# Polar and Charged Contacts at the Surface of a Regulatory-like Domain

The target is a carboxypeptidase regulatory-like domain-containing protein from Betaproteobacteria, and the sequence used here may be only one of its domains. Its binding site poses a mixed chemical problem. Acidic side chains are scattered across it, with a lysine close to one of them. Between the charges lie tyrosines, an exposed isoleucine, and stretches of backbone whose polar groups need partners. A binder must therefore satisfy charge, hydrogen bonding and greasy contact within one small footprint.

Structures and outcomes alike are computed, not measured: the effect of each swap is inferred from how a structure prediction model rates the interface. Whether any of these designs really binds is unknown.

Target sequence: MMKFPHRALPILIMILAFSPGLHAEEEPDSYEQEACTAEESRLPEEVYSSEGAEVVFVSGGIGYCESQAMQNASKEYPLELVFVQKTISHESYLAEIPVKITDAKGNLVLDTVTKGPYLLAKIPAGRYTVTANLYDEVKTHHLTIAKKHQRLVFVWVADY

Starting minibinder, 63 residues: MPRYHRIHNKDYYLNVFENRDPDSPYEYRGELIRIGGDPGDAEVLWFTREQLRAFIAAFQRRR

The predicted pose of the binder on its target:
């Protein structure tokens, strides 16, 4: 026997935002402010790339708390990749995106499928090409890894 | 209510919440809502992390 408790949840939260005075209307309910636990904030495990021995990465960000954890950790990694779909009215974070990284000589150094909207990588200094594939719509970015953190956002546009 | 991540395809939103029940085998709860429909009619789905990743992959393919 299954129950659907959702009848109580969605209506109360989203309607409060439309009164005069912007900050007064956007009062969140106190339960929306509950902090993430330490368990919920744990990063997924780092993985050694089978392609490039010097490449270590983590992918994740499924759910709010893991997403926050990935964003908070991003500065510890030379490379941050973000995968989103923009629609007419919203942005949607993506997962399960095939990603490949090749070095300047054309050697494959990372070949993986994302486990959430974020991929963070420790990768040696150098020039690289990153490809990401959403159902045969391939996007390519060229980048240089040096001292500064690099953030690349892959955006696919949808007509809905 | 904890905050959620929303993903969507052409027909539906999926709101993804952490499940804080330590006795549950499911790490996530999803609310599947037809776009333009009544949010109170959401279908509630339960996922392990692996199940959720598989669902998202299929969900993203709906055009």
């Amino acid at each position: 026997m299954m129950k659907f408790p959702h009848r109580a949840l969605p209506i109360l939260i989203m309607i409060l935002a439309f009164s005069p005075g912007l900050h007064a209307e956007e009062e969140p309910d106190s339960y929306e402010q509950e902090a993430c636990t330490a368990e919920e904030s744990r990063l997924p495990e780092e993985v050694y790339s089978s392609e490039g021995a010097e490449v270590v990465f983590v992918s994740g960000g499924i759910g709010y708390c893991e997403s926050q954890a990935m964003q908070n950790a991003s500065k510890e990694y030379p490379l941050e990749l973000v995968f989103v779909q923009k629609t007419i009215s919203h942005e949607s974070y993506l997962a399960e995106i095939p990603v490949k990284i090749t070095d300047a000589k054309g050697n494959l150094v990372l070949d993986t499928v994302t486990k959430g909207p974020y991929l963070l990588a420790k990768i040696p200094a150098g020039r690289y090409t990153v490809t990401a594939n959403l159902y045969d719509e391939v996007k390519t970015h060229h980048l240089t890894i040096a001292k500064k953190h690099q953030r690349l956002v892959f955006v696919w546009v949808a007509d809905y | 209510m904890p905050r959620y991540h929303r993903i969507h395809n052409k027909d539906y939103y999926l709101n993804v919440f952490e499940n804080r029940d330590p006795d549950s085998p499911y790490e996530y709860r999803g609310e599947l809502i037809r776009i333009g429909g009544d949010p109170g009619d959401a279908e509630v789905l339960w996922f392990t992390r692996e199940q959720l990743r598989a669902f998202i992959a299929a969900f993203q393919r709906r055009r």

In the starting model, the binder's first strand lies near the target's Gly63, Tyr64 and Ser92. Its Arg20 pairs with the target's Glu34 and Glu40, and its long helix places Arg53 beside the target's Glu96 and Lys115. This design is the first incumbent, and each step below is compared with the incumbent of the moment.

## 1. Arginine in place of Lys10, aspartate in place of Glu18

The first step makes two swaps that each preserve charge: arginine in place of Lys10, in a loop, and aspartate in place of Glu18, on the second strand. Binding strength for the double variant is predicted to be far higher than for the starting design, so it becomes the incumbent. Lys10 only rests against the target's Tyr160; Arg10 keeps that contact and adds a salt bridge to Asp159. Glu18 hydrogen-bonds to the backbone of the target's Tyr64 and Cys65, whereas the shorter Asp18 keeps only the Cys65 bond and sits near Glu40, a like charge. The new salt bridge is a plausible source of the gain, but the swaps are not separated.

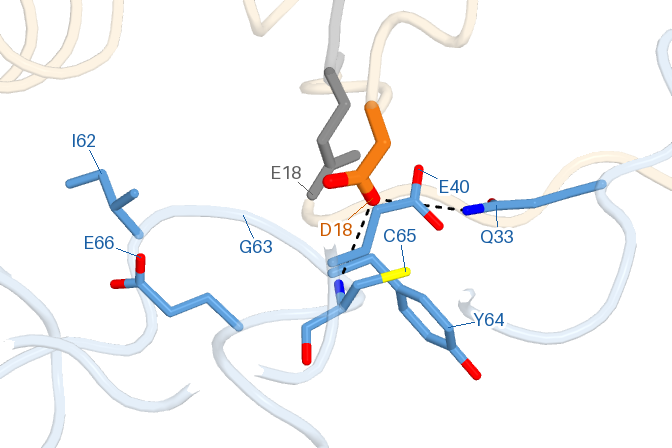
Aspartate in place of Glu18, near the target's Glu40, Tyr64 and Cys65, with the old side chain in gray, the new one in orange and target residues in blue. Each close-up shows one of several predicted models, with close polar atoms joined by dashes; only those that persist from model to model count as bonds in the text.

## 2. Phenylalanine in place of Tyr4

This step puts phenylalanine in place of Tyr4, in the loop before the first strand, which removes one hydroxyl group. When the swap is introduced into the incumbent, binding to the target is predicted to weaken, and Tyr4 stays. Tyr4 makes only a marginal contact with the target's Tyr64, and Phe4 makes no lasting one. Nearby, the binder's His8 trades the target's Tyr160 for Ser92. These small changes do not really explain the loss.

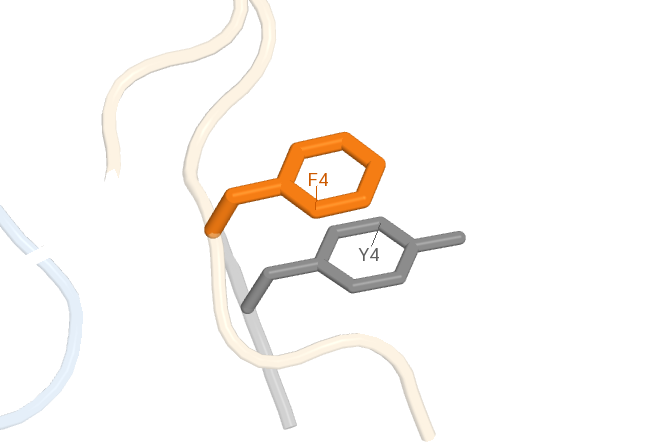
Phenylalanine in place of Tyr4, with no target residue close enough to be drawn.

## 3. Alanine in place of Arg3, glutamine in place of Arg62

Two arginines are replaced together, one near each end of the chain: alanine takes the place of Arg3 and glutamine that of Arg62. On prediction, the double mutant looks like a step backward, and it is set aside. Arg3 lies against the target's Tyr64, a contact that Ala3 all but loses; position 62 has no steady contact before or after. The binder's Arg6 gains hydrogen bonds to the target's His90 and Tyr93, evidently without compensating. The lost reach of Arg3 may matter, though the pairing leaves this open.

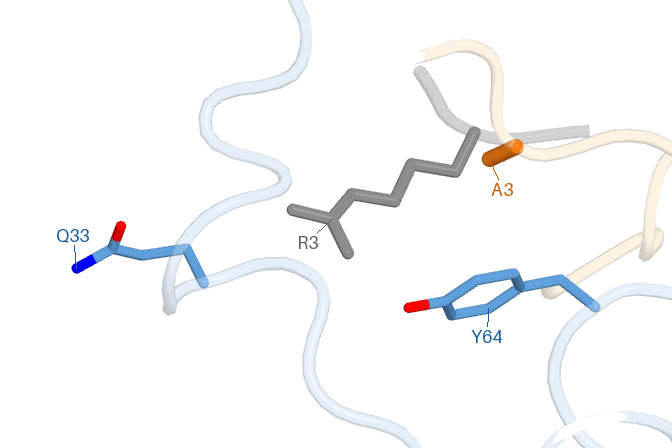
Alanine in place of Arg3, with the target's Gln33 and Tyr64.

## 4. Phenylalanine in place of His5, arginine in place of Gln60

Here phenylalanine replaces His5, on the first strand, and arginine replaces Gln60, on the helix. Binding strength for this variant is predicted to be far lower than for the incumbent, which is retained. His5 hydrogen-bonds to the backbone of the target's Gly61 and Ile62; Phe5 cannot, and lies instead against Tyr93, Leu94, Ala95 and Pro117. Arg60 gives up Gln60's bond to the backbone of the target's Ala95 and rests on Glu96 and Tyr135. The whole binder settles differently, so the fall cannot be assigned to either swap, but both cost side-chain hydrogen bonds.

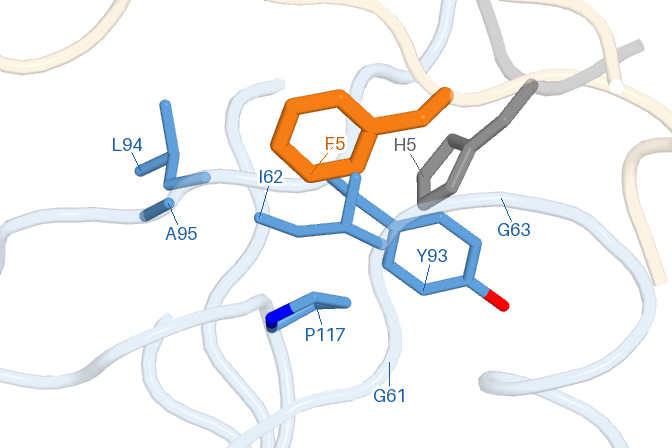
Phenylalanine in place of His5, with the target's Gly61, Ile62, Tyr93 and Pro117 among the residues drawn.

## 5. Phenylalanine in place of Arg53

Position 53, on the helix, now receives phenylalanine in place of arginine. With this swap in the incumbent, binding to the target is predicted to be greatly weakened, and Arg53 is kept. Arg53 forms a salt bridge with the target's Glu96 while also touching Ile62 and Lys115. Phe53 still touches all three and adds Ala95, so contact area is not what is missing. The likelier reason is charge: an aromatic ring cannot replace the salt bridge to Glu96.

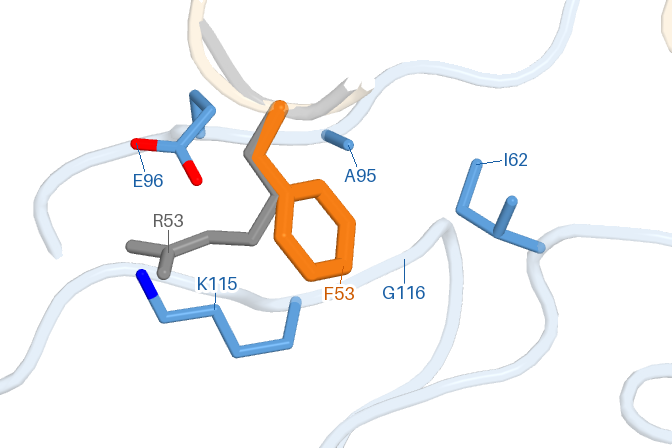
Phenylalanine in place of Arg53, the old binder laid onto the new pose, with the target's Ile62, Glu96 and Lys115 among the residues drawn.

## 6. Aspartate in place of Arg61, glutamate in place of Arg62

Two neighbouring arginines at the end of the helix are reversed in charge, with aspartate at 61 and glutamate at 62. By the computed estimate, this mutant looks like a large step backward, and the incumbent stands. Asp61 still rests on the target's Tyr135, and its backbone even gains a hydrogen bond there, while position 62 remains without steady contact. Farther away, the binder's Arg10 loses its salt bridge to the target's Asp159. Placing two negative charges against a largely acidic site is a reasonable explanation, though an inferred one.

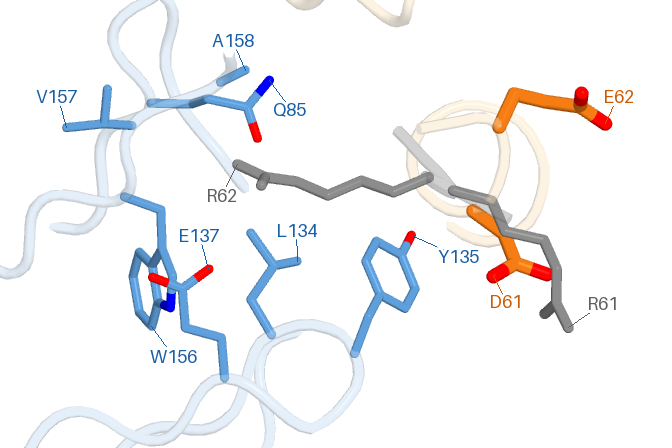
Aspartate in place of Arg61 and glutamate in place of Arg62, with the target's Tyr135 and Glu137 among the residues drawn.

## 7. Asparagine in place of Arg61

Position 61 is tried again, alone, with the neutral asparagine in place of arginine. Binding strength for the variant is predicted to be lower than for the incumbent, and the swap is not carried forward. Asn61 rests on the target's Tyr135 just as Arg61 does, while the binder's Ala57 loses a backbone hydrogen bond to that same tyrosine. The direct contact hardly changes, so the loss of positive charge is a possible reason rather than a demonstrated one.

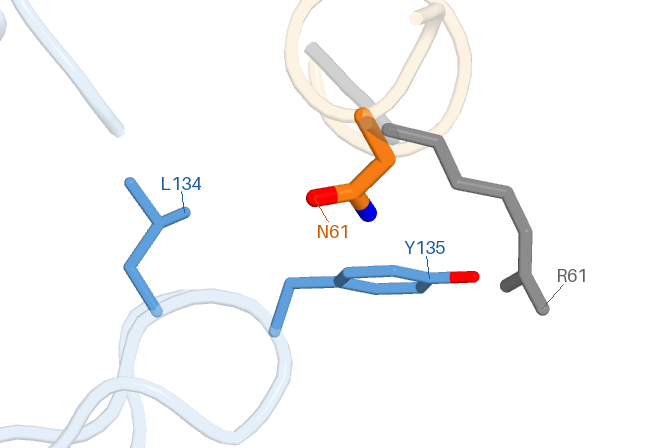
Asparagine in place of Arg61, with the target's Leu134 and Tyr135.

## 8. Glutamine in place of Arg53

Glutamine, polar but uncharged, now replaces Arg53 on the helix. When it is introduced into the incumbent, binding to the target is predicted to weaken, and arginine remains. Gln53 still touches the target's Ile62 and Lys115 but loses Glu96, both the contact and the salt bridge. As with phenylalanine, the missing positive charge is the simplest explanation.

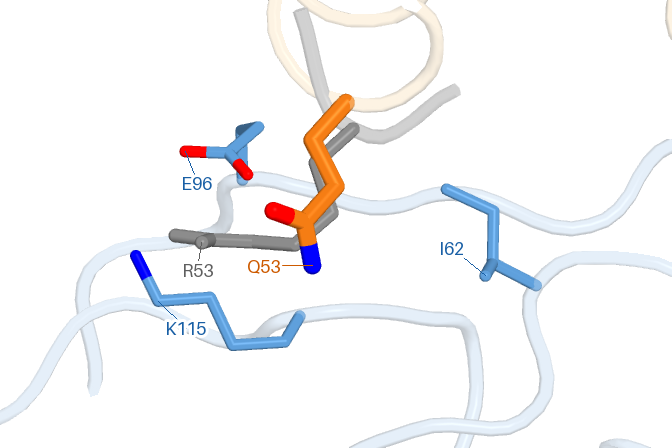
Glutamine in place of Arg53, with the target's Ile62, Glu96 and Lys115.

## 9. Histidine in place of Arg10, asparagine in place of Asp18

Both positions from the first step change again: histidine replaces Arg10 and asparagine replaces Asp18. On the computed evidence, the double mutant looks like a marked step backward, and the incumbent is unchanged. His10 keeps its contact with the target's Tyr160 but loses the salt bridge to Asp159. Asn18 removes the like charge near Glu40, yet gives up the hydrogen bond to the backbone of Cys65. The lost polar partners probably outweigh that relief, but their shares are unknown.

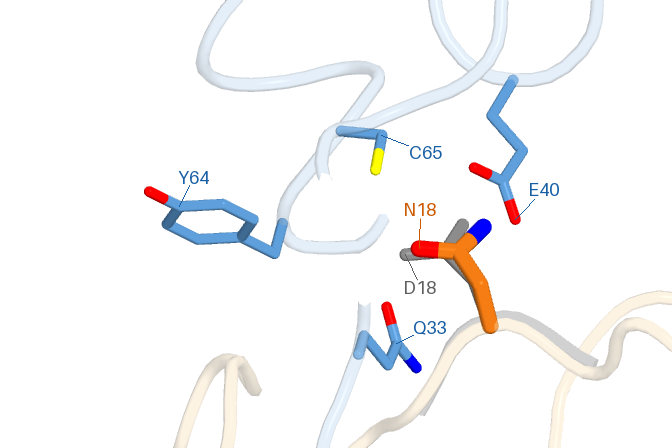
Asparagine in place of Asp18, with the target's Gln33, Glu40, Tyr64 and Cys65.

## 10. Histidine in place of Arg53

The helix position 53 is tested with histidine, shorter than arginine and at most weakly charged near neutral pH. Binding strength for this variant is predicted to be far lower than for the incumbent, so Arg53 is retained. His53 touches only the target's Lys115, losing both Ile62 and the salt bridge to Glu96. The binder's Arg10 also lets go of the target's Asp159. New hydrogen bonds from Arg6 do not rescue the design, and the loss of charge pairing again offers a consistent reason.

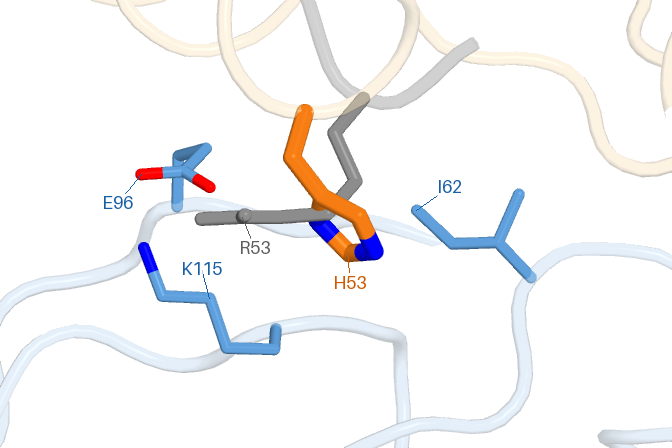
Histidine in place of Arg53, with the target's Ile62, Glu96 and Lys115.

## 11. Asparagine in place of His5

Asparagine, a small polar residue, takes the place of His5 on the first strand. With this swap in the incumbent, binding to the target is predicted to improve, and the Asn5 design becomes the new incumbent. His5 hydrogen-bonds to the backbone of the target's Gly61 and Ile62; Asn5 keeps both bonds and adds Gly63, while resting on Tyr64 and Tyr93. The binder's His8 also gains a hydrogen bond to the target's Ser92. A compact amide seems well suited to this polar stretch of backbone.

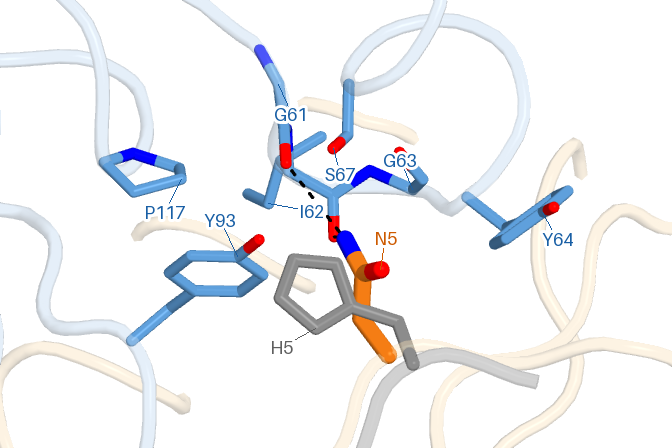
Asparagine in place of His5, with the target's Gly61, Ile62, Gly63 and Tyr64 among the residues drawn.

## 12. Phenylalanine in place of Asn5, leucine in place of Val16

Phenylalanine now replaces Asn5, and leucine replaces Val16 on the neighbouring strand. By prediction, the double mutant looks like a large step backward, and Asn5 and Val16 are kept. Phe5 makes greasy contacts with the target's Ile62 and Pro117, but all three side-chain hydrogen bonds to the backbone disappear. Leu16 touches the target as marginally as Val16 did. The binder's Asp18 also loses its bond to the backbone of Cys65. Lost hydrogen bonding is the likely cause, though the swaps were made together.

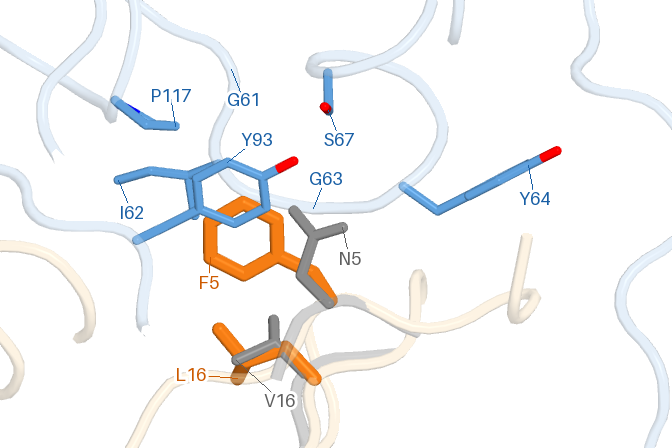
Phenylalanine in place of Asn5 and leucine in place of Val16, the old binder laid onto the new pose, with the target's Gly61, Ile62, Gly63 and Tyr93 among the residues drawn.

## 13. Leucine in place of Val16, aspartate in place of Arg53

Leucine replaces Val16 once more, this time alongside aspartate in place of Arg53. Binding strength for the pair is predicted to be far lower than for the incumbent, and neither swap is adopted. Leu16 gains a firmer contact with the target's Ile62. Asp53 reverses the local pattern: it pairs with Lys115 but now faces Glu96 with a like charge. That repulsion is a plausible cost, although the two swaps are not separated.

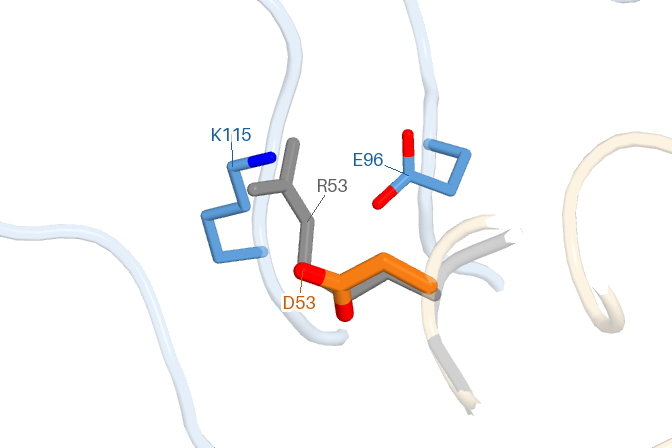
Aspartate in place of Arg53, the old binder laid onto the new pose, with the target's Glu96 and Lys115.

## 14. Serine in place of Gly40

Serine replaces Gly40, in a loop ahead of the fourth strand. When it is introduced into the incumbent, binding to the target is predicted to stay essentially unchanged, and the glycine is kept. Neither residue has a steady contact with the target, which fits the flat result.

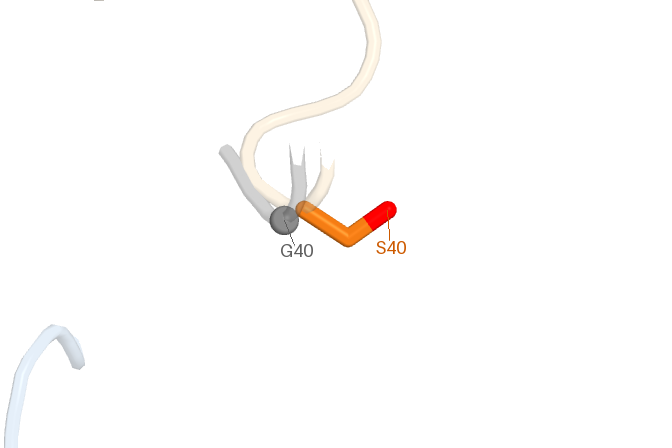
Serine in place of Gly40, the old binder laid onto the new pose, with no target residue close enough to be drawn.

## 15. Glutamine in place of Arg53, with Asn5 present

The glutamine swap at position 53 is repeated, now in the background that carries Asn5. On prediction, the mutant again looks like a step backward, and Arg53 stays. Gln53 holds the target's Ile62 and Lys115 but loses Glu96, as before. Additional contacts with the target's Tyr135 from the binder's Gln60 and Arg61 do not make up the difference. The need for a positive charge here appears not to depend on the residue at position 5.

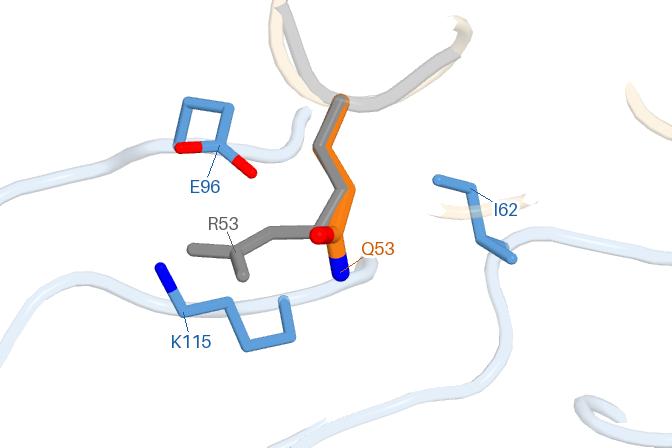
Glutamine in place of Arg53, the old binder laid onto the new pose, with the target's Ile62, Glu96 and Lys115.

## 16. Glutamine in place of His8, arginine in place of Trp46

Glutamine replaces His8 on the first strand, and arginine replaces Trp46 on the fourth. Binding strength for the double variant is predicted to be higher than for the incumbent, and both swaps are carried forward. His8 hydrogen-bonds to the target's Ser92 and touches Thr87 and Tyr160. Gln8 loses Ser92 and keeps the other two, while its backbone bonds to Gln85. Position 46 has no steady contact with the target either way. The contacts show an exchange rather than a clear gain, so the source of the improvement remains open.

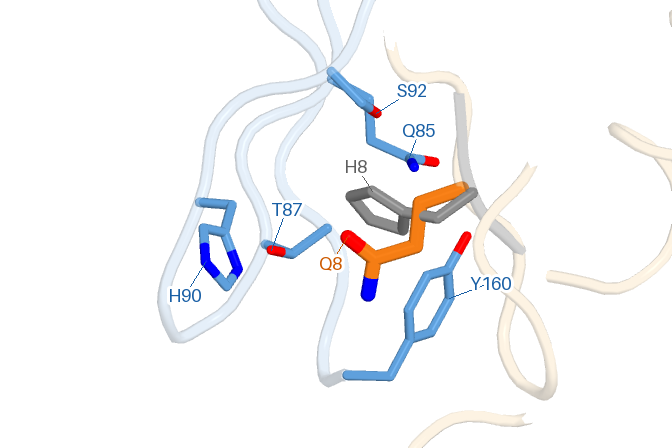
Glutamine in place of His8, the old binder laid onto the new pose, with the target's Gln85, Thr87, Ser92 and Tyr160 among the residues drawn.

## 17. Lysine in place of Asp18, glutamate in place of Val44

Lysine replaces Asp18, reversing its charge, and glutamate replaces Val44 on the fourth strand. With both in the incumbent, binding to the target is predicted to be greatly weakened, and neither is kept. Lys18 rests on the target's Glu40, an oppositely charged neighbour, but loses the hydrogen bond to the backbone of Cys65. Glu44 drops Val44's greasy contact with Met1. Both losses may contribute, and nothing here separates them.

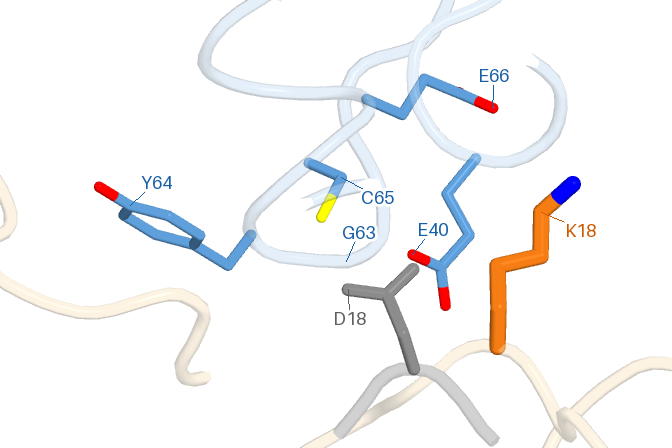
Lysine in place of Asp18, with the target's Glu40, Tyr64 and Cys65 among the residues drawn.

## 18. Histidine in place of Tyr28, lysine in place of Ile56

Histidine replaces Tyr28 on the third strand, and lysine replaces Ile56 on the helix. By the computed estimate, this mutant looks like a severe step backward, and the incumbent is untouched. Tyr28 and Ile56 both lie against the target's Ile62, with Tyr28 also touching Gly63. In the variant, the binder's placement is too uncertain for its new contacts to be read. Replacing greasy surface with more polar groups beside Ile62 is a likely reason, but the two swaps share it.

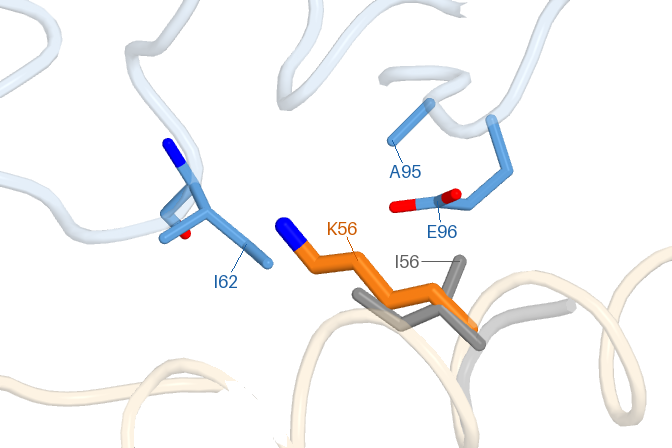
Lysine in place of Ile56, the variant laid onto the earlier design's pose, with the target's Ile62, Ala95 and Glu96.

## 19. Leucine in place of Gly40

Leucine, much bulkier and greasier, replaces Gly40 in its loop. Binding strength for the variant is predicted to be level with the incumbent, so the swap is not adopted. Gly40 only grazes the target's Phe4, Pro5 and His6, and Leu40 finds no steady contact at all. The added greasy surface apparently gains no partner.

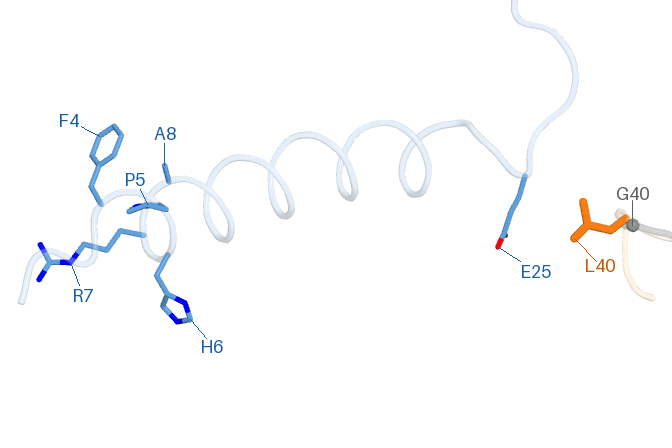
Leucine in place of Gly40, with the target's Phe4, Pro5 and His6 among the residues drawn.

## The final design and what the site favors

The best design is the one reached with Gln8 and Arg46, which also carries Asn5, Arg10 and Asp18. Its predicted binding is far stronger than that of the starting design.

Final sequence: MPRYNRIQNRDYYLNVFDNRDPDSPYEYRGELIRIGGDPGDAEVLRFTREQLRAFIAAFQRRR

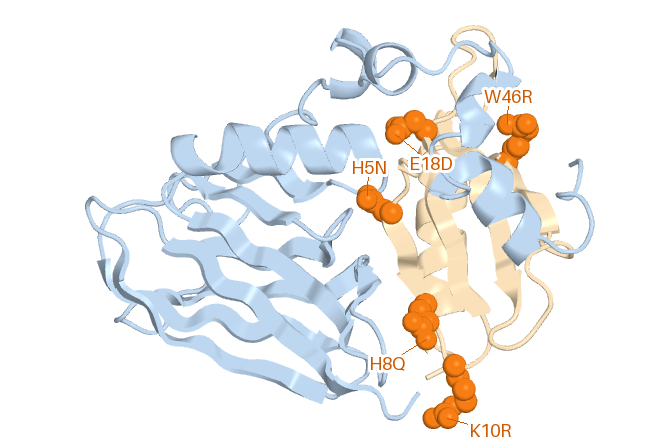
The whole final complex, with the target in pale blue, the binder in pale orange and the side chains that differ from the start as orange spheres.

The predictions favor a binder that matches this site's charges and backbone groups before adding bulk. The clearest case is position 53, which wants arginine beside the target's Glu96. Phenylalanine, glutamine and histidine all lower predicted binding there, and so does aspartate when paired with another swap. Greasy contact alone does not replace the salt bridge.

Position 5 favors a small polar side chain that can hydrogen-bond to the backbone at Gly61 to Gly63. Asparagine surpasses histidine, while phenylalanine falls far behind both times, each time with a companion swap. At position 18, a short acid that holds the backbone of Cys65 appears best. At position 10, arginine paired with Asp159 does. The evidence for both is less certain, because those positions never change alone.

Position 61 favors arginine over asparagine, and acids near that end of the helix are best avoided. Around the target's Ile62, Tyr28 and Ile56 should probably stay greasy. Tyr4 is worth keeping even though its contacts do not show why, and Arg3 probably is too. Glutamine at 8 and arginine at 46 are supported only as a pair. Position 40 tolerates serine or leucine without reward, so effort is better spent where the binder meets a definite partner.